# Antibody Fv design against Fusibacter Prp

The target is the ribosomal-processing cysteine protease Prp from Fusibacter, possibly a single domain of it: MIKVIFATARNHFSGIKVTGHAYSDEPGRDLVCAAVSTLSQTLLNAIEVVGKIPEEEMLCQVEKGYLKFSIDSKWQSDSLDLVFKTILIGIEGIERTYPEYVKHIIKEVHEDVENF

The starting Fv is: VH: EVQLQQSGPELVQPGASVKISCKTSGYTPNSDYIHWVKQSHGKSLEWIGGIDGDDNDISYKQSFKDKATLTVDKSSSTAYMELNSLTSEDSAVYYCATYNYDYWGQGTLVTVSA VL: DILLTQSPAILSVSPGERVSFSCRASQSVVIFLHWFQQRINGSPRLLIEYAKYLQSGIPSRFSGSGSGTDFTLTINSVESEDIADYYCQQRLSEPWTFGSGTKLEIK

This is the structural model for those sequences.
Amino acid sequence: MIKVIFATARNHFSGIKVTGHAYSDEPGRDLVCAAVSTLSQTLLNAIEVVGKIPEEEMLCQVEKGYLKFSIDSKWQSDSLDLVFKTILIGIEGIERTYPEYVKHIIKEVHEDVENF
Amino acid sequence: EVQLQQSGPELVQPGASVKISCKTSGYTPNSDYIHWVKQSHGKSLEWIGGIDGDDNDISYKQSFKDKATLTVDKSSSTAYMELNSLTSEDSAVYYCATYNYDYWGQGTLVTVSA
Amino acid sequence: DILLTQSPAILSVSPGERVSFSCRASQSVVIFLHWFQQRINGSPRLLIEYAKYLQSGIPSRFSGSGSGTDFTLTINSVESEDIADYYCQQRLSEPWTFGSGTKLEIK
Repeated sequence: MIKVIFATARNHFSGIKVTGHAYSDEPGRDLVCAAVSTLSQTLLNAIEVVGKIPEEEMLCQVEKGYLKFSIDSKWQSDSLDLVFKTILIGIEGIERTYPEYVKHIIKEVHEDVENF
Repeated sequence: EVQLQQSGPELVQPGASVKISCKTSGYTPNSDYIHWVKQSHGKSLEWIGGIDGDDNDISYKQSFKDKATLTVDKSSSTAYMELNSLTSEDSAVYYCATYNYDYWGQGTLVTVSA
Repeated sequence: DILLTQSPAILSVSPGERVSFSCRASQSVVIFLHWFQQRINGSPRLLIEYAKYLQSGIPSRFSGSGSGTDFTLTINSVESEDIADYYCQQRLSEPWTFGSGTKLEIK
């Protein structure tokens, strides 16, 4: 099961975490992993471009089967929310088609936007 | 098919605690995630929180963070909600539901007597 | 919190009539709006996911439409078994919220 967490803080999106996409050889999982990876990478690239966020302030952790990204509250905006919502629509579409392989959670973070 | 069986009705005194169970039988994708929902008499539904039985990740509505405690016993496929420091405002029917809300328990009536 | 306003509070119609339920969100929920039926003494029953996708086993007389802030559930020919309360729910932003409901009565 790939788990995709979208974080929110102060009524704006603040990050994404993707876990679990390296643990199965089941048929169709490779396609779902590729689709989720494409959407998550698109999200990171689009946030950097749309937000004009310095590369060093893109708080990203990438390991095998793990991606976590967050932005400081000073970068949050309605424009970035639109980017997050667009990717969320894509993730939901994959989940609706492949419910055994993907689930998403939208989680409010109350303190440090990196703690989710 | 998936079924969620909740524990029976509770009549309790103010200040007490109650622990409601929700046992899942059958399987569907995401059946290990359980939402808890409150419905006061004649009123709408209110989300309390949810728990992912796969990794014990928990989300609470802020107003319930100090009222409710969600747990899961994966070996018995049973989720639990404990409500503490009960008042008359906690009298309601409490439901459990699966991740997509496509399966619901029958509800557990909690009555807090004055 | 995203407020969902349902109107009217009560719909009273004759069998065979077309009826529409309104749900308005205080801010855009995109397509993350779902509809539930609750009969007297029953648990909620999911009718429609993501504004328009009819759940398996739900009669085709039910349909949903809308996006953003304005959503509609429609029953194109009401039957006596449709007597129930109807709720909308948003799942875009925690906490997940439900509307106040619309009661359907049959004359």

The site has a strand side and a helical side. The heavy chain meets Lys3, Lys103, Ile105 and Lys107 on the target's strands. The light chain covers Lys85, Leu88, Ile89, Glu92 and Arg96 on the helical side and reaches across to Ile106 through Glu108.

Structures and binding effects all come from modeling and have not been tested by experiment. Numbering is sequential along each chain. Binder residues are labeled heavy or light, and each variant is compared with the parent sequence, the best design at that point.

## 1. Light leucine 92 to phenylalanine

Light Leu92, in CDR-L3, grazes the target's Lys85, Leu88 and Ile106. With phenylalanine here, predicted affinity goes down. The variant has no reliably modeled binding position, so its contacts are unknown. A rigid ring may be too bulky for this spot between helix and strand.

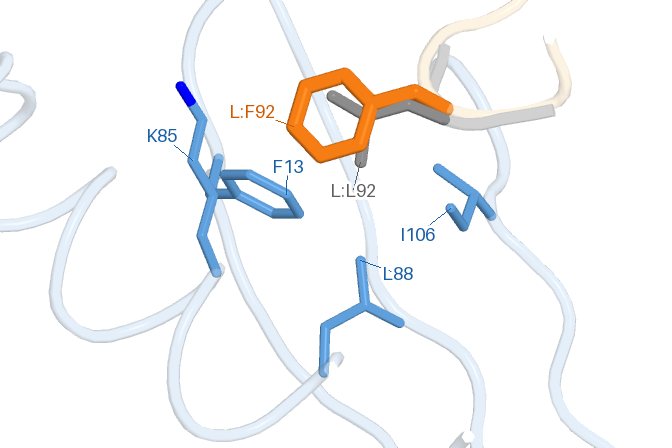
Light leucine 92 to phenylalanine, with the old side chain gray, the new one orange, and target Phe13, Lys85, Leu88 and Ile106 blue. Each close-up shows one of several predicted models, with close polar atoms joined by dashes; the description keeps to bonds found in a majority of the models.

## 2. Heavy aspartate 55 to tryptophan

Heavy Asp55, in CDR-H2, forms a salt bridge with the target's Lys3. The tryptophan variant is predicted to underperform the parent sequence by a wide margin, and its placement on the target is uncertain. Tryptophan removes the negative charge and adds a large ring, either of which could be costly beside a lysine.

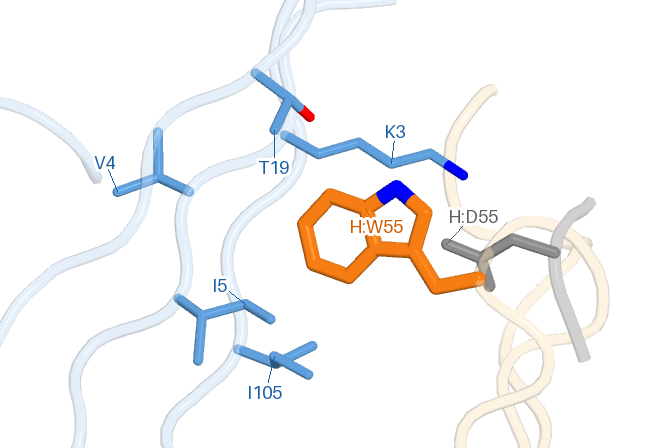
Heavy aspartate 55 to tryptophan, with target Lys3, Val4, Ile5, Thr19 and Ile105.

## 3. Heavy tyrosine 99 to tryptophan

Heavy Tyr99, in CDR-H3, rests against the target's Lys103 and Ile105 and hydrogen bonds to the backbone of His104. The mutation is strongly unfavorable for predicted binding. No dependable complex emerges. Tryptophan is wider and lacks the hydroxyl, so it probably cannot reproduce tyrosine's fit along the strand.

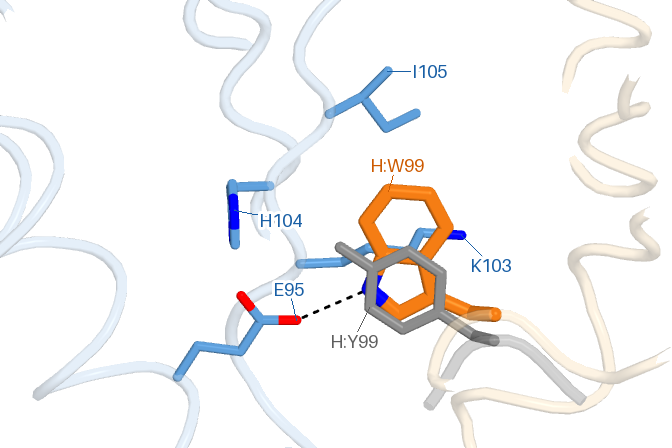
Heavy tyrosine 99 to tryptophan, with target Glu95, Lys103, His104 and Ile105.

## 4. Heavy tyrosine 33 to alanine

Heavy Tyr33, in CDR-H1, lies against the target's Ile105. According to the prediction, the alanine variant binds much worse than the parent sequence. Its position on the target is unresolved. A methyl group is likely too short to cover the hydrophobic isoleucine.

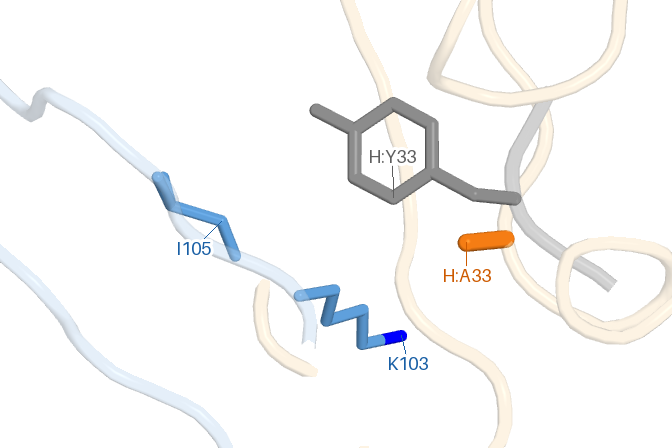
Heavy tyrosine 33 to alanine, with target Lys103 and Ile105.

## 5. Light phenylalanine 32 to leucine

Light Phe32, in CDR-L1, sits on Leu88 and Glu92 of the target helix. If we introduce leucine, we expect much looser binding. The model settles on no trustworthy arrangement. Leucine is still hydrophobic, which suggests that the ring's size or flat face matters.

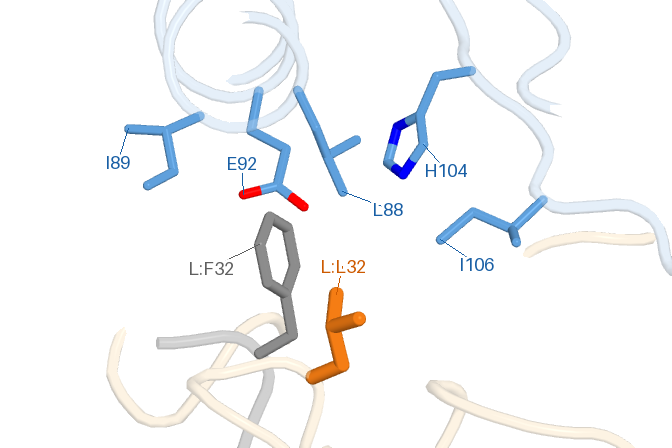
Light phenylalanine 32 to leucine, with target Leu88, Ile89, Glu92, His104 and Ile106.

## 6. Light phenylalanine 32 to methionine

Here a flexible side chain replaces the same ring over the target's Leu88 and Glu92. Predicted affinity drops sharply, and the binding position is again uncertain. Neither methionine nor leucine stands in for phenylalanine, so this patch of helix seems to need a broad aromatic surface.

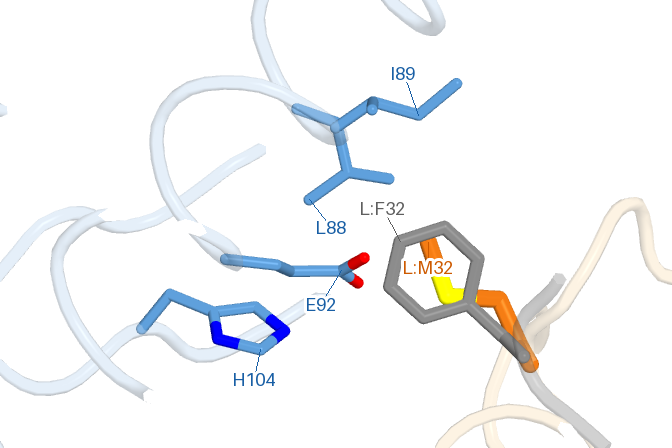
Light phenylalanine 32 to methionine, with target Leu88, Ile89, Glu92 and His104.

## 7. Heavy tyrosine 33 to leucine

Leucine replaces the tyrosine that covers the target's Ile105. In the model, the variant performs about like the parent sequence, which is retained.

Heavy Leu33 only brushes Lys103 and Ile105, while heavy Pro29 and Asn30 lose their packing against Pro99 and Lys103, respectively. In exchange, heavy Tyr99 gains contact with Glu95, light Tyr50 meets His104, and light Tyr53 hydrogen bonds to Arg96. Taken with the alanine result, this suggests that the position needs some hydrophobic bulk but can do without a ring.

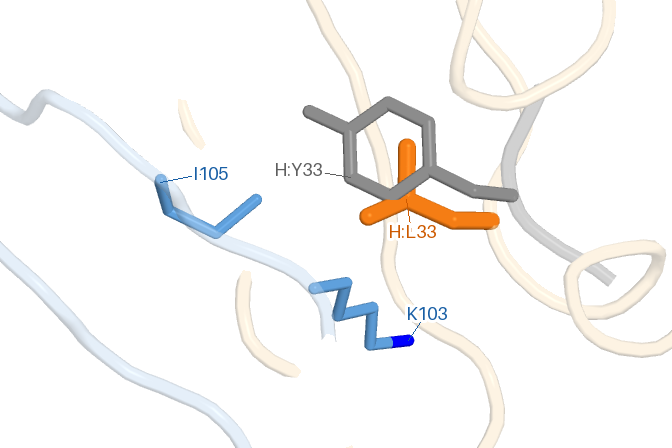
Heavy tyrosine 33 to leucine, with target Lys103 and Ile105.

## 8. Light proline 95 to valine

Light Pro95, in CDR-L3, has no lasting contact with the target. The mutation is favorable for predicted binding, and the variant becomes the parent sequence.

Valine makes no lasting contact either. Elsewhere, heavy Tyr99 gains packing against Glu95, light Trp96 leaves Ile106, and light Glu94 comes close to the similarly charged Glu108. These mixed changes do not clearly explain the gain. Removing proline's backbone constraint may let the loop settle differently.

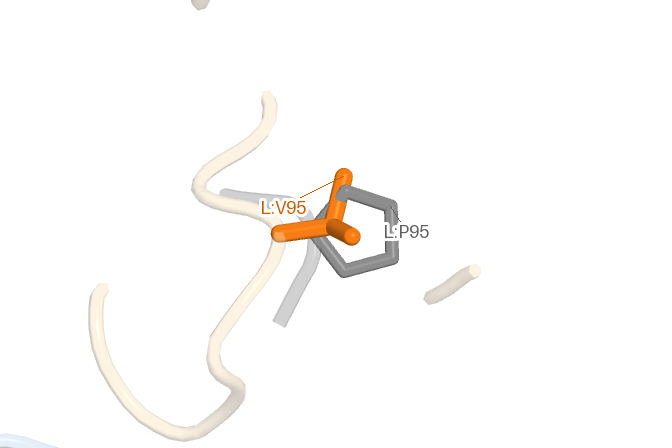
Light proline 95 to valine, with no target residue near enough to draw.

## 9. Light tryptophan 96 to glutamine

In the parent sequence, which now carries light Val95, light Trp96 of CDR-L3 no longer touches the target consistently. According to the prediction, the glutamine variant binds far better, and it is carried forward.

Glutamine also stays clear of the target, but heavy Ser59 gains a hydrogen bond to Lys107. The effect appears indirect. This part of CDR-L3 usually lies against the heavy chain, so a smaller residue may let CDR-H2 sit better on the strand.

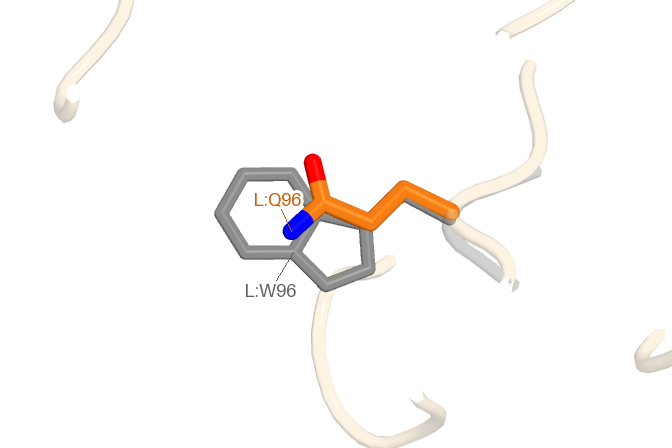
Light tryptophan 96 to glutamine, with no target residue near enough to draw.

## 10. Heavy isoleucine 58 to methionine

Heavy Ile58, in CDR-H2, hydrogen bonds to the target's Lys107 through its own backbone. If we introduce methionine, we expect binding to hold steady, so the parent sequence stays. The bond persists, as is reasonable for a contact that does not use the side chain.

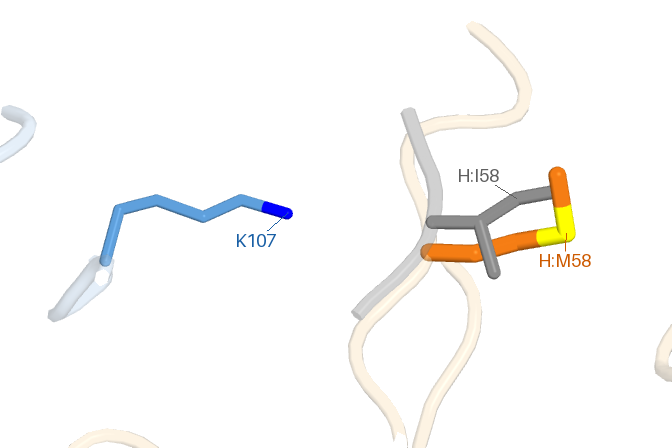
Heavy isoleucine 58 to methionine, with target Lys107.

## 11. Light valine 30 to alanine

Light Val30, in CDR-L1, leans on the target's Lys85 and Ile89. Predicted affinity is essentially flat with alanine, and valine is kept. Alanine makes only a glancing contact with Ile89, so the lost packing seems to contribute little.

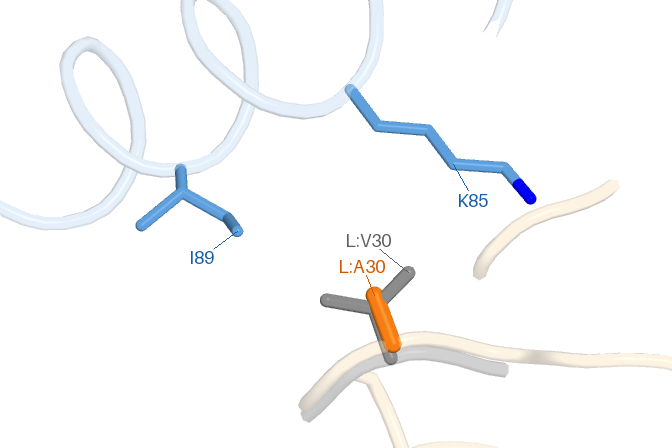
Light valine 30 to alanine, with target Lys85 and Ile89.

## 12. Light glutamine 27 to leucine

Light Gln27, in CDR-L1, just reaches Asn11 in a target loop. The leucine variant is predicted to roughly match the parent sequence and is not adopted. Leucine has no consistent target contact, suggesting that this faint polar contact at the rim is dispensable.

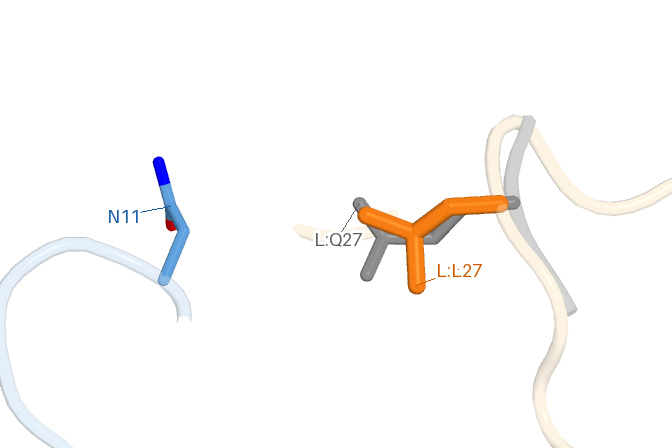
Light glutamine 27 to leucine, with target Asn11.

## 13. Heavy isoleucine 58 to threonine

This mutation puts a smaller, polar side chain on the residue whose backbone meets the target's Lys107. It is about neutral for predicted binding, and isoleucine stays. The hydrogen bond survives, as it does with methionine, so side-chain identity appears to matter little here.

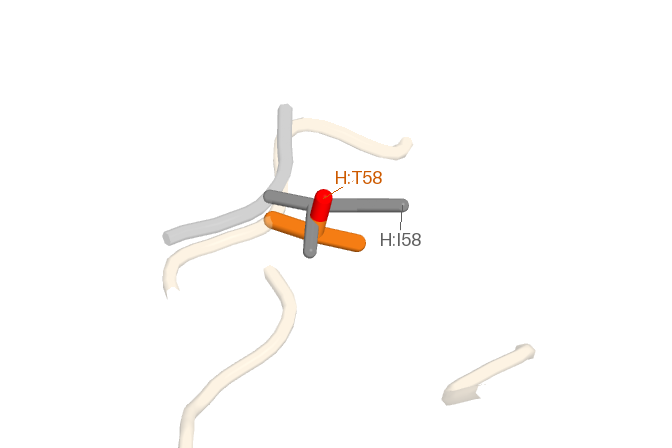
Heavy isoleucine 58 to threonine, with no target residue near enough to draw.

## 14. Light arginine 91 to glutamine

Light Arg91, in CDR-L3, skims the target's Ile106. According to the prediction, the glutamine variant binds much as the parent sequence does, so arginine remains. Glutamine keeps the same faint contact. The positive charge has no evident partner on the target, which may be why it can be spared.

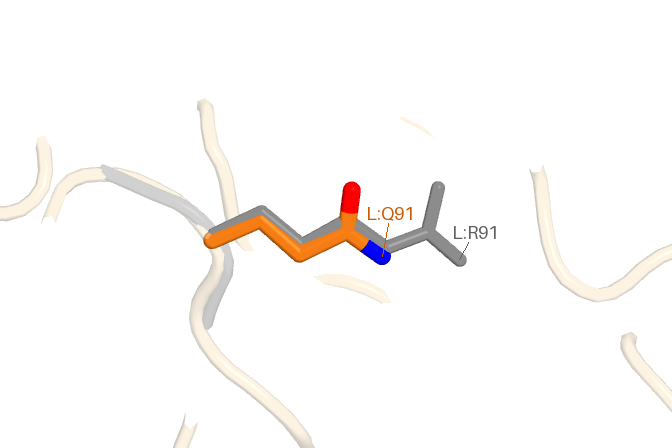
Light arginine 91 to glutamine, with no target residue near enough to draw.

## 15. Heavy aspartate 52 to glutamate

Heavy Asp52, in CDR-H2, forms salt bridges with the target's Lys3 and Lys103. If we introduce glutamate, we expect much looser binding.

Glutamate still pairs with Lys3 but loses Lys103. That lysine also loses its salt bridge to heavy Asp54 and its packing with heavy Asn30. The charge is unchanged, so the extra methylene probably misplaces the carboxylate and unsettles the network around Lys103.

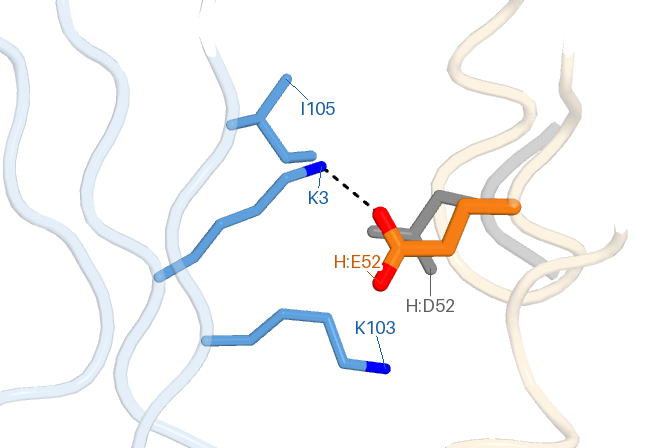
Heavy aspartate 52 to glutamate, with target Lys3, Lys103 and Ile105.

## 16. Heavy aspartate 52 to serine

A short, neutral side chain replaces the aspartate that links the target's Lys3 and Lys103. The variant is predicted to underperform the parent sequence, though by less than glutamate does.

Serine hydrogen bonds to Lys3. Heavy Asp54 again loses its salt bridge to Lys103, while heavy Asn30 trades packing for a hydrogen bond to that lysine, which may soften the loss. Together, the variants suggest that holding Lys103 takes both aspartate's charge and its length.

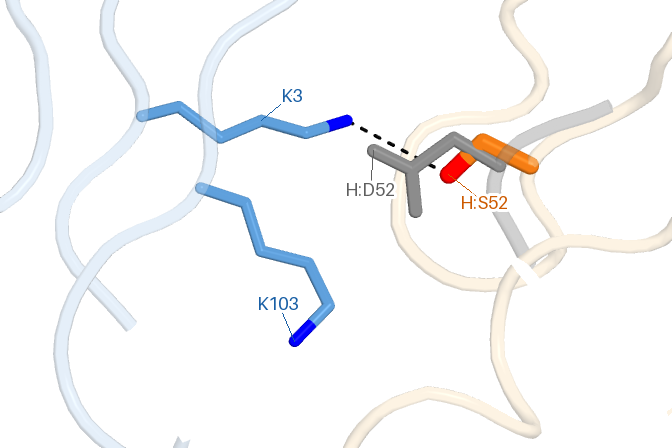
Heavy aspartate 52 to serine, with target Lys3 and Lys103.

## Final design

The best design carries light proline 95 to valine and light tryptophan 96 to glutamine. It is predicted to bind far better than the starting Fv, with a confidently modeled interface.

Its sequence is: VH: EVQLQQSGPELVQPGASVKISCKTSGYTPNSDYIHWVKQSHGKSLEWIGGIDGDDNDISYKQSFKDKATLTVDKSSSTAYMELNSLTSEDSAVYYCATYNYDYWGQGTLVTVSA VL: DILLTQSPAILSVSPGERVSFSCRASQSVVIFLHWFQQRINGSPRLLIEYAKYLQSGIPSRFSGSGSGTDFTLTINSVESEDIADYYCQQRLSEVQTFGSGTKLEIK

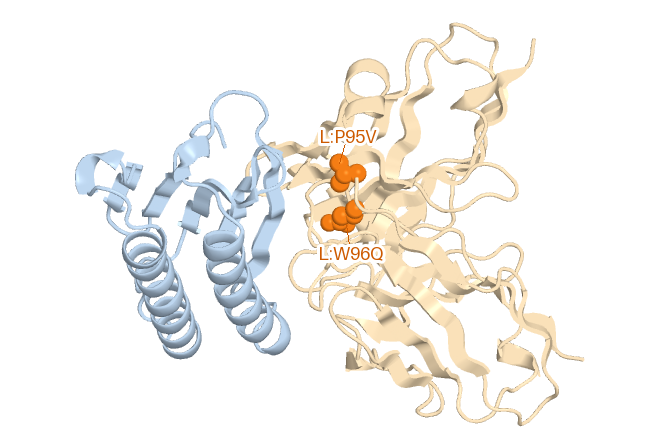
The final complex, with the target pale blue, the binder pale orange, and the mutated side chains of light Val95 and Gln96 as orange spheres.

## What the target wants from a binder

On the strands, the predictions favor an acidic CDR-H2 facing Lys3, Lys103 and Lys107. Heavy Asp52 and Asp55 are worth keeping, and heavy Asp54 and Asp57, which were not varied, complete the salt-bridge network. Heavy Tyr99 suits the space by Glu95, Lys103 and His104, while Ile105 calls for a sizable side chain, such as tyrosine or leucine, at heavy 33. On the helix, the predictions favor the ring of light Phe32 over Leu88 and Glu92.

The predicted gains come from CDR-L3 positions where the new residues make no lasting target contact: valine at light 95 and glutamine at light 96, the latter tried only alongside that valine. Heavy 58 and light 27, 30 and 91 tolerate the substitutions tried.

The predictions argue against larger rings at light 92, heavy 55 or heavy 99, against leucine or methionine at light 32, and against alanine at heavy 33. At heavy 52, they disfavor both lengthening the acid and removing it.